The target is a DUF469 domain-containing protein from Alteromonadales.

Target sequence: MNSVKNRRLRKKLYLDEFAMLGFEFSCTLNAKDSNDFDSLLSQLVEFVESRELSMGGGGDNTLFSAFICSDHRYKSVTDEDRAAITAWLDENTAIDNVIIGELIDANYGI

Starting minibinder sequence: MKKKKEIKEIFKRILRRLFKHMEKIAEQMGPSTRYFLKPPPEILKELGIKIKIIGYNASEFEEWKEIFLEILEQ

Modelled complex:
Amino acid sequence: MNSVKNRRLRKKLYLDEFAMLGFEFSCTLNAKDSNDFDSLLSQLVEFVESRELSMGGGGDNTLFSAFICSDHRYKSVTDEDRAAITAWLDENTAIDNVIIGELIDANYGI
Amino acid sequence: MKKKKEIKEIFKRILRRLFKHMEKIAEQMGPSTRYFLKPPPEILKELGIKIKIIGYNASEFEEWKEIFLEILEQ
């Protein structure tokens, strides 16, 4: 894509090497009650924190979904981060129907 | 000063993206939906917020959204 030429403008506009990529996921959380649901969320948040990632989302026992991006400016979620989140979700017996989105630009992506 | 302004601009974009996703969920889900937000820790420190923002309902979500956006617009 031929959009901007100099580094300062690319940085100001969050383009190319300054892009911030993230991804969304969805799944089913088979929580027994609201306390169990909050416990599962807390465990997920702790894992996300351990990778220096940010997350926002919501759901119930039928559909749970979130968007994940980096804690740091000018840093993108990596394929390794995406794979780690995927593995964490797949390994949890309370979580089913995991669907992981592709990395998209958090600023300009649809 | 310059760093503070740049931090606010970056966090504003991140928070707006996260809120965009949560609003999409709100359009699709019912009143029992639980919301959560784990923002960058630098923004929590900048805002002086010391509580975890996990497992809240729709009215609490709107309150937190308003607090974050209002502070960031200062």

All structures and binding effects here are model predictions, so experiments might show something different.

Q: Were the binder to carry Glu6Lys, Arg17Glu and Ile25Val, how would it fare against the starting design, which serves as the reference?

A: Likely far worse, so the mutations are dropped. All three lie in the binder's first helix. In the reference, Glu6 forms a salt bridge with target Arg73, Arg17 hydrogen-bonds to the backbone of target Gly109, and Ile25 covers target Gly57, Gly58 and Ser65. The variant cannot be placed reliably on the target. The charge reversals plausibly spoil the polar pairings, but no single mutation can be blamed.

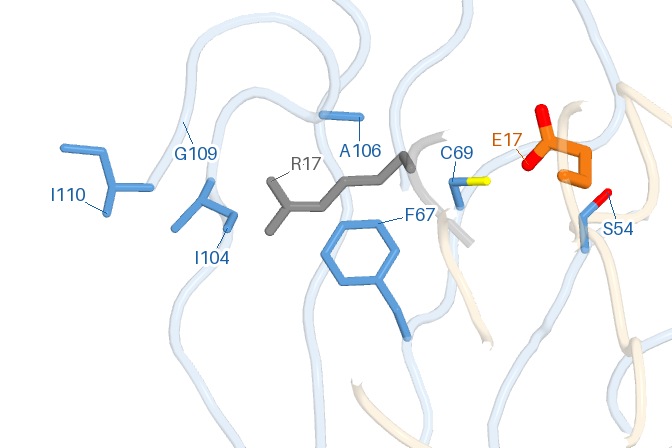
Arg17Glu, overlaid on the reference pose near target Phe67, Ala106 and Gly109, with the old side chain gray, the new one orange and target residues blue. These views use one predicted model apiece and draw its polar contacts as dashes; the description keeps to bonds found in a majority of the models.

Q: What happens to binding in the Ile10Phe variant?

A: It likely goes up sharply, and this design becomes the reference. Ile10, in the binder's first helix, touches target Tyr14 and Arg73. Phenylalanine keeps both and also reaches target Met20, Asp71 and His72, suggesting that the broad ring fills space isoleucine leaves open. Nearby, binder Arg13 gains contact with target Met20, and binder Arg17 adds a hydrogen bond to the backbone of target Ile110.

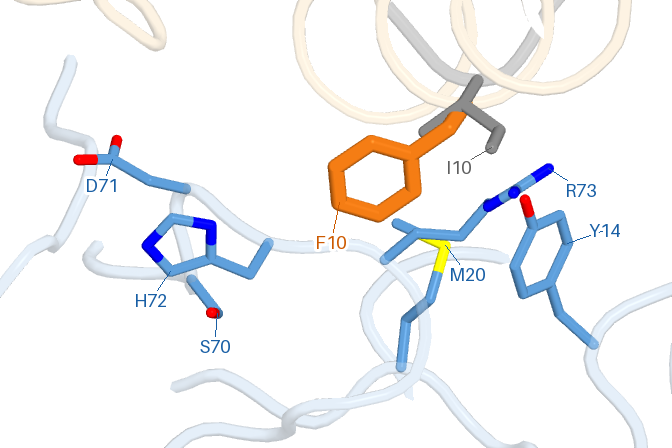
Ile10Phe among target Tyr14, Met20, Asp71, His72 and Arg73.

Q: What happens to binding of the target when the binder carries Phe36Asn?

A: Binding probably deteriorates severely, so Phe36 stays. From the binder's first strand, it pairs its backbone with target Gly57 and lies against target Leu41, Met55, Phe64, Ala66 and the glycines from 56 to 58. The variant has no dependable modelled placement. A small, polar asparagine presumably cannot fill this hydrophobic hollow.

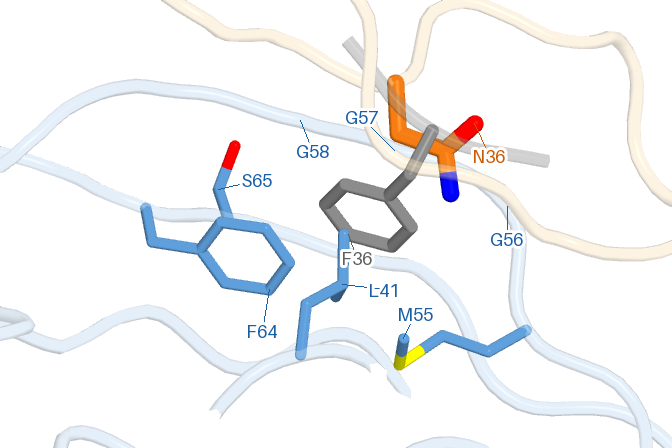
Phe36Asn with target Leu41, Met55, Gly57 and Phe64.

Q: Were the binder to carry Leu18Val and Ile25Val, how would it fare?

A: Likely worse than the reference, and neither is kept. Both shorten side chains on the first helix. Leu18 touches target Met55, Gly56, Phe67 and Cys69, whereas Val18 reaches only Gly56. Val25 merely grazes the area around target Gly58 and Ser65 where Ile25 sits. Since the target's glycines have no side chains, the binder probably has to supply the bulk that closes the gap.

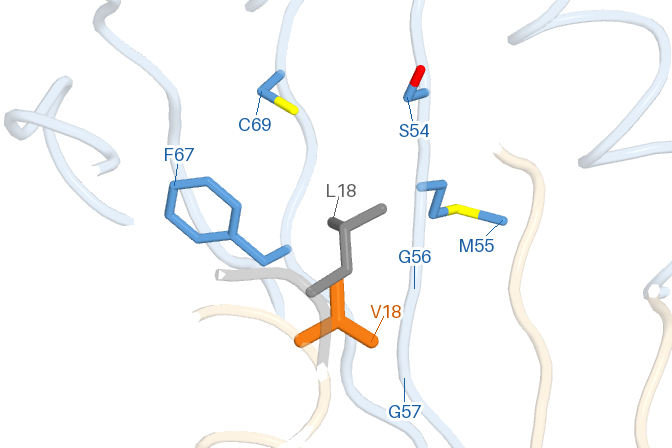
Leu18Val facing target Met55, Gly56, Phe67 and Cys69.

Q: What happens to binding in the variant with Glu6Asp, Leu18Lys and Pro40Lys?

A: It likely goes down steeply, and the reference stands. The shorter Asp6 loses the salt bridge to target Arg73. Lys18 gives up target Phe67 and Cys69 for a hydrogen bond to Ser54 and a salt bridge with Asp71, while Lys40, in a binder loop, hydrogen-bonds to target His72. New polar contacts need not pay off: burying a charge where leucine sat may cost more than they return, though these mutations are not tested separately.

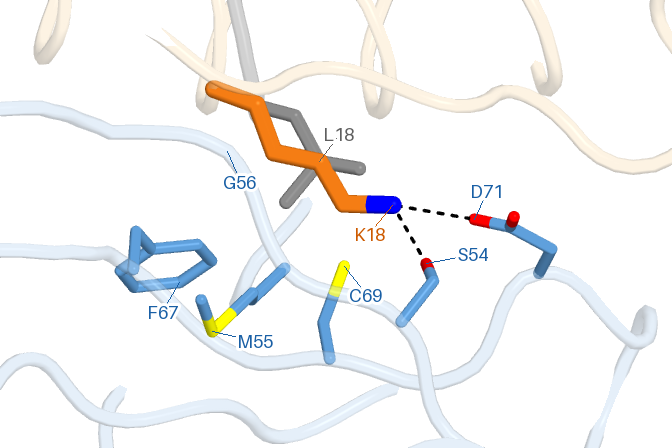
Leu18Lys beside target Ser54, Phe67, Cys69 and Asp71.

Q: What happens to binding when the binder carries Ile7Val, Arg17Tyr and Ile54Val?

A: Binding probably deteriorates greatly, and all three are discarded. Tyr17 still lies against target Phe67 and Ala106 and adds Cys69 and Asn107, but it lacks arginine's hydrogen bonds to the backbone of target Gly109 and Ile110. Binder Val7 loses a faint contact with target Arg73, and Val54, in the second strand, settles against target Leu41. Losing the hold on the end of the target chain is a plausible cause.

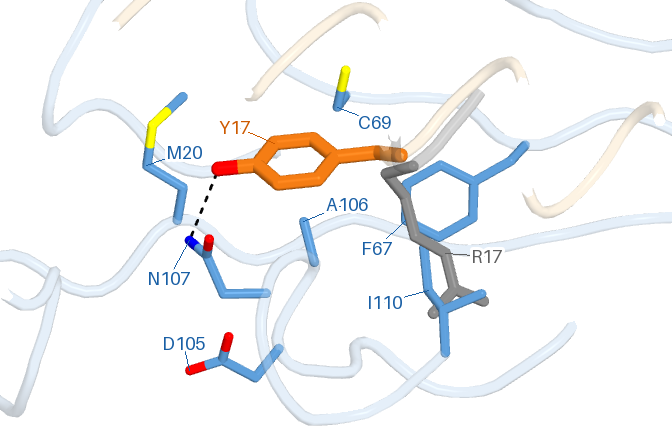
Arg17Tyr near target Phe67, Cys69, Ala106, Asn107 and Ile110.

Q: How would a binder with Met29Leu and Lys38Gln fare against the target?

A: Likely worse than the reference, which is retained. Lys38, on the first strand, forms a salt bridge with target Asp71 and hydrogen-bonds to the backbone of target Leu53. Neutral glutamine loses both, although it keeps the backbone pairing with target Met55 and bonds to target Glu49. In the binder's loop, Leu29 preserves contact with target Gly59 and Leu63 and adds Asp60, so the missing charge seems the likelier explanation.

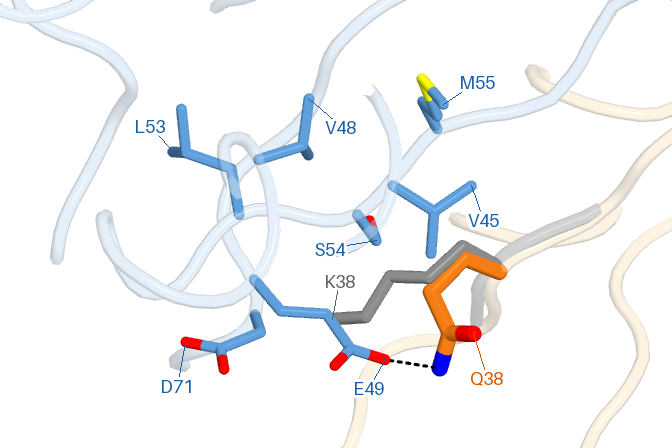
Lys38Gln with target Glu49, Leu53, Met55 and Asp71.

Q: What happens to binding in the variant with Met22Ile, Arg34Lys and Leu47Met?

A: It likely stays put, and the reference is unchanged. In the first helix, Ile22 covers target Gly56 and Gly57 as methionine does. On the first strand, Lys34 preserves the salt bridge with target Asp38, the contact with Phe37 and the backbone pairing with Gly59. Binder position 47, in the second helix, has no lasting target contact either way. These swaps appear to conserve the chemistry that matters.

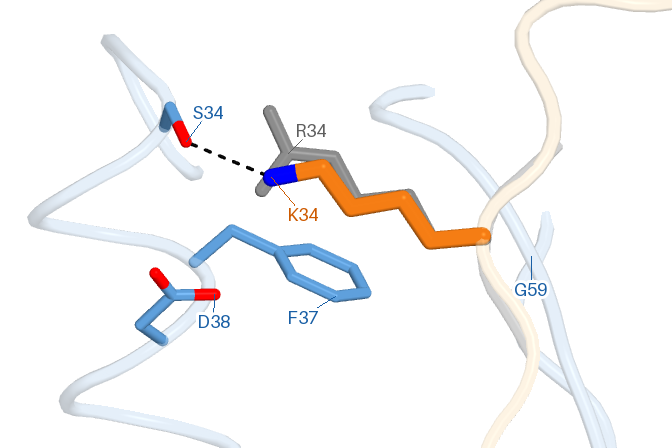
Arg34Lys beside target Ser34, Phe37, Asp38 and Gly59.

Q: What happens to binding of the target when the binder carries His21Trp?

A: Binding probably deteriorates sharply, so histidine stays. From the first helix, His21 rests against target Glu24, Ala66 and Phe67 and hydrogen-bonds to Ser65. Tryptophan keeps the packing but loses that bond, and binder Arg13 loses its hold on target Met20 and Asn107. The larger ring may fit this polar spot poorly and nudge the helix out of place.

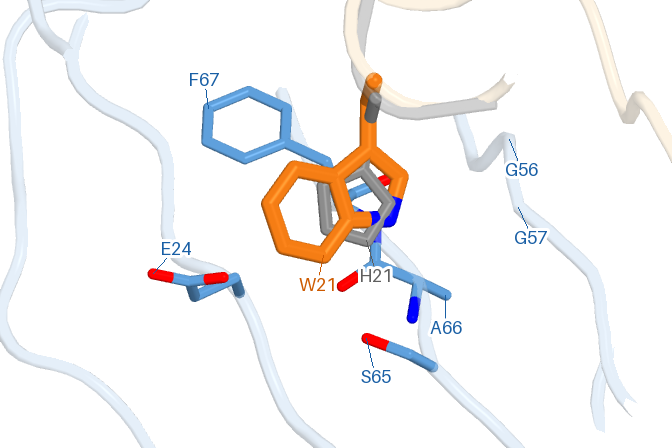
His21Trp among target Glu24, Ser65, Ala66 and Phe67.

Q: Were the binder to carry Tyr35His, how would it fare?

A: Likely far worse than the reference, and tyrosine is kept. Either residue at this first-strand position only brushes target Gly57 and Gly58, so its own contacts do not explain the result. The effect may be indirect, since binder Phe10, Arg13 and Arg17 lose contacts with target Tyr14, Met20 and Ile110, respectively.

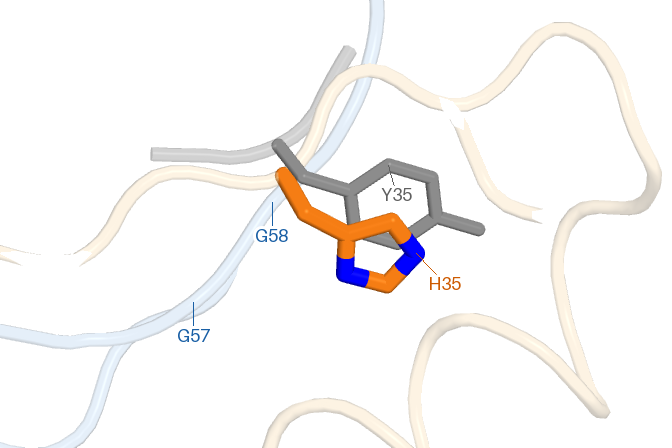
Tyr35His next to target Gly57 and Gly58.

Q: What happens to binding in the variant with Ile7Glu, Met22Gln and Ile53Val?

A: It likely goes up, and all three pass into the new reference. Where Met22 simply lies over target Gly56 and Gly57, Gln22 hydrogen-bonds to the Gly57 backbone. Glycine leaves its backbone accessible, which may suit an amide side chain. Val53, in a binder loop, gains contact with target Val45, while Glu7 only skims target Arg73, as isoleucine does. Either new contact could contribute.

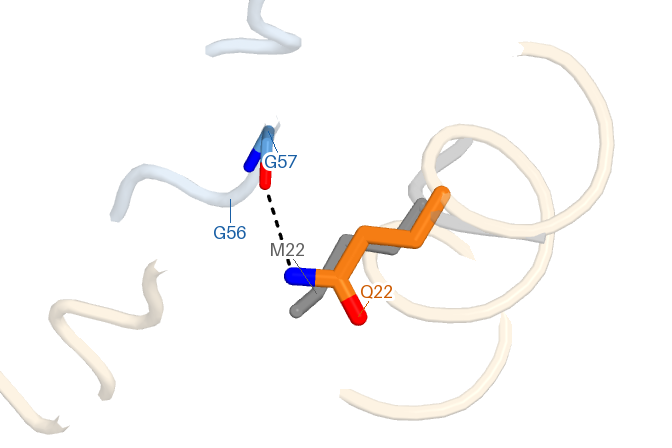
Met22Gln over target Gly56 and Gly57.

Q: What happens to binding when the binder carries Gln22Ile and Glu70Ser?

A: Binding probably deteriorates, and neither is adopted. Ile22 touches target Gly56 and Gly57, but its side chain cannot hydrogen-bond to them. Binder Arg17 and Lys20 also lose their bonds to the backbone of target Gly109. Position 70, in the binder's third helix, has no regular target contact in either form. This supports a role for the Gln22 amide, although an indirect effect of Glu70Ser remains possible.

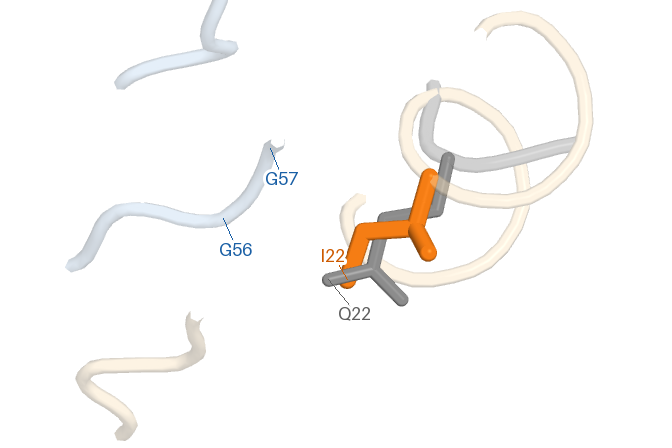
Gln22Ile over target Gly56 and Gly57.

Q: Were the binder to carry Arg13Met, Ile14Met and Arg34Glu, how would it fare?

A: Likely far worse than the reference, so all are dropped. In the first helix, Met13 loses arginine's hydrogen bonds to target Asn107 and Tyr108 and its contacts with Tyr14 and Met20. Binder Met14 trades target Met20 for Ser54. Glu34 keeps the backbone pairing with target Gly59 but loses Phe37 and the salt bridge to Asp38, which it may now repel. The damage could come from several of these sites.

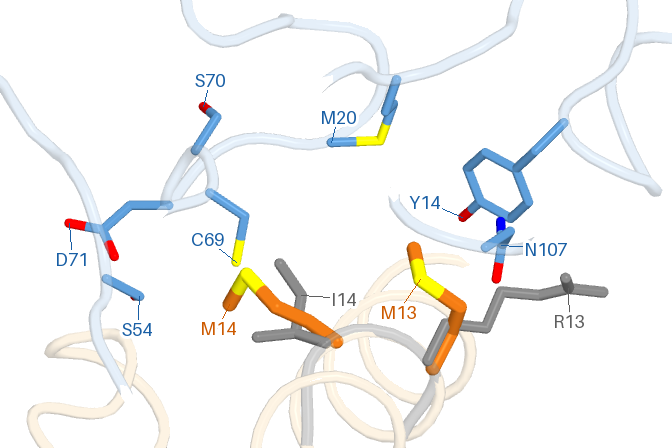
Arg13Met and Ile14Met with target Tyr14, Met20, Ser54, Cys69 and Asn107.

Q: What happens to binding in the His21Asn variant?

A: It likely goes down, and histidine again stays. In this reference, His21 hydrogen-bonds to target Glu24 and Ser65. Asparagine makes neither bond and retains only the contact with target Phe67. Taken with the tryptophan result, this suggests that the site needs both histidine's reach and its polar ring atoms.

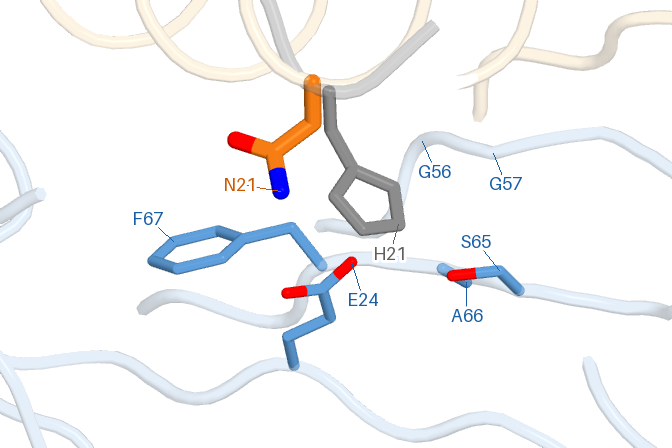
His21Asn near target Glu24, Ser65 and Phe67.

Q: What happens to binding of the target when the binder carries Ile25His?

A: Binding probably deteriorates greatly, so isoleucine is retained. His25 gains a hydrogen bond to target Ser65 but gives up the snug fit over Gly57 and Gly58. Along the same helix, binder Glu6, Arg13 and Arg17 also lose hydrogen bonds. As the earlier valine design suggests, nonpolar coverage seems important here, and the new bond apparently cannot replace it.

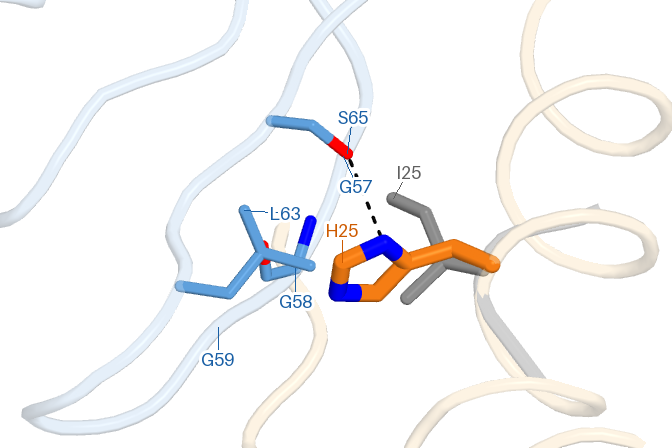
Ile25His facing target Gly57, Gly58 and Ser65.

Q: How would a binder with Tyr35Asn, Phe36Tyr and Lys38Tyr fare against the target?

A: Likely far worse than the reference, and none is kept. No trustworthy bound arrangement emerges, so any explanation rests on the first strand's old contacts. Tyr36 would bring a hydroxyl into the hydrophobic patch of target Phe37, Leu41 and Met55, and Tyr38 could not form the salt bridge to target Asp71. Losing binder Tyr35 may add to the harm, given the Tyr35His result.

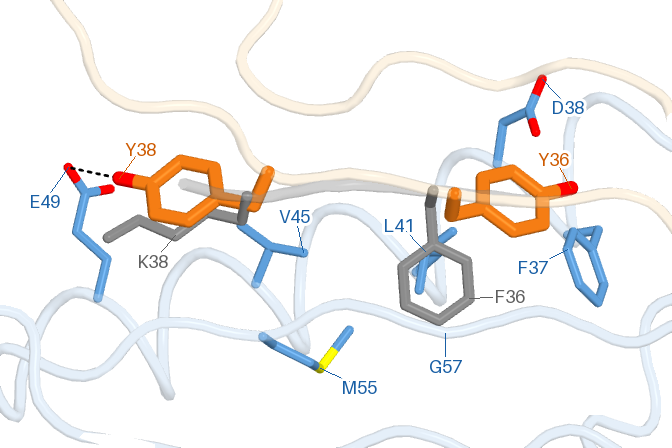
Phe36Tyr and Lys38Tyr with target Phe37, Leu41, Glu49 and Met55.

Q: What happens to binding in the variant with Ile14Val and Gly30Pro?

A: It likely goes up, and this design becomes the reference. The smaller Val14 keeps contact with target Cys69 and lets go of Met20. Pro30 has no persistent target contact, but it may stiffen the loop between the first helix and first strand. Binder Arg17, Tyr35 and Pro41 gain contacts with target Cys69, Gly58 and Asp71, respectively, while binder His21 loses its bond to target Glu24 and binder Met29 leaves target Gly59 and Asp60. These mixed changes do not clearly explain the gain or assign it to either mutation.

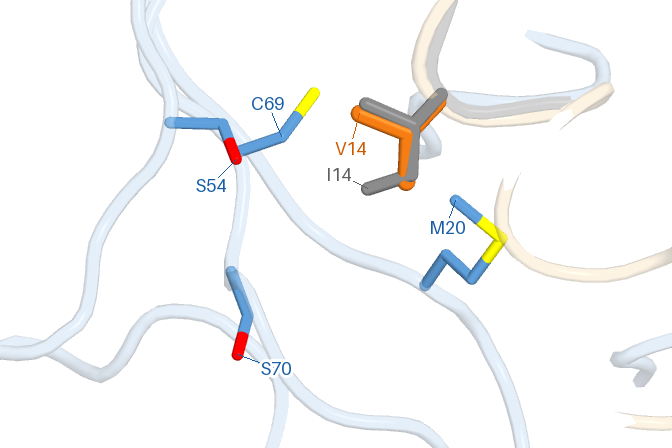
Ile14Val beside target Met20, Ser54 and Cys69.

The best design overall carries Ile7Glu, Ile10Phe, Ile14Val, Met22Gln, Gly30Pro and Ile53Val, and is predicted to bind far better than the starting design.

Final sequence: MKKKKEEKEFFKRVLRRLFKHQEKIAEQMPPSTRYFLKPPPEILKELGIKIKVIGYNASEFEEWKEIFLEILEQ

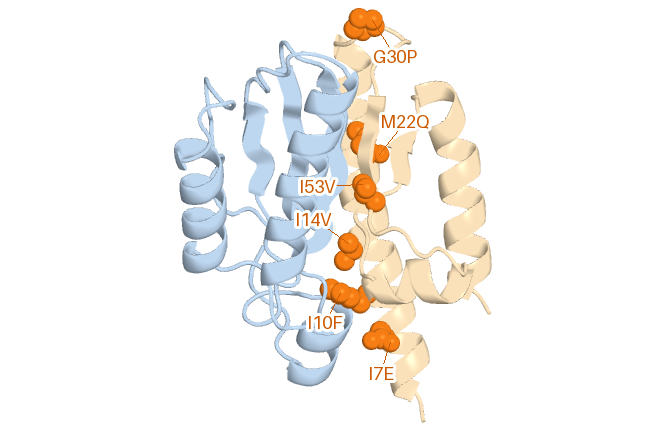
The final complex, with the target pale blue, the binder pale orange and the side chains that differ from the start as orange spheres.

The predictions favor a binder that lays a helix and a strand along the target's glycine-rich stretch from Gly56 to Gly59. On the helix, single mutations support phenylalanine at 10 near target Tyr14 and Arg73, histidine at 21 bonding to target Ser65, and isoleucine at 25 over the glycines. Combined mutations suggest leucine at 18 for hydrophobic bulk, glutamine at 22 for the exposed backbone, glutamate at 6 opposite target Arg73, and arginines at 13 and 17 to hold the target's C-terminal residues.

On the strand, they favor phenylalanine at 36 in the hydrophobic hollow, tyrosine at 35 despite its modest contact, and probably positive charges at 34 and 38 facing target Asp38 and Asp71. Binder Glu7, Val14, Pro30 and Val53 are favored only as members of groups. The changes to avoid, by these predictions, are removing or reversing paired charges, replacing His21 with a residue that loses its hydrogen bonding, and putting smaller or polar side chains at 18, 25 or 36, even when they offer a new hydrogen bond.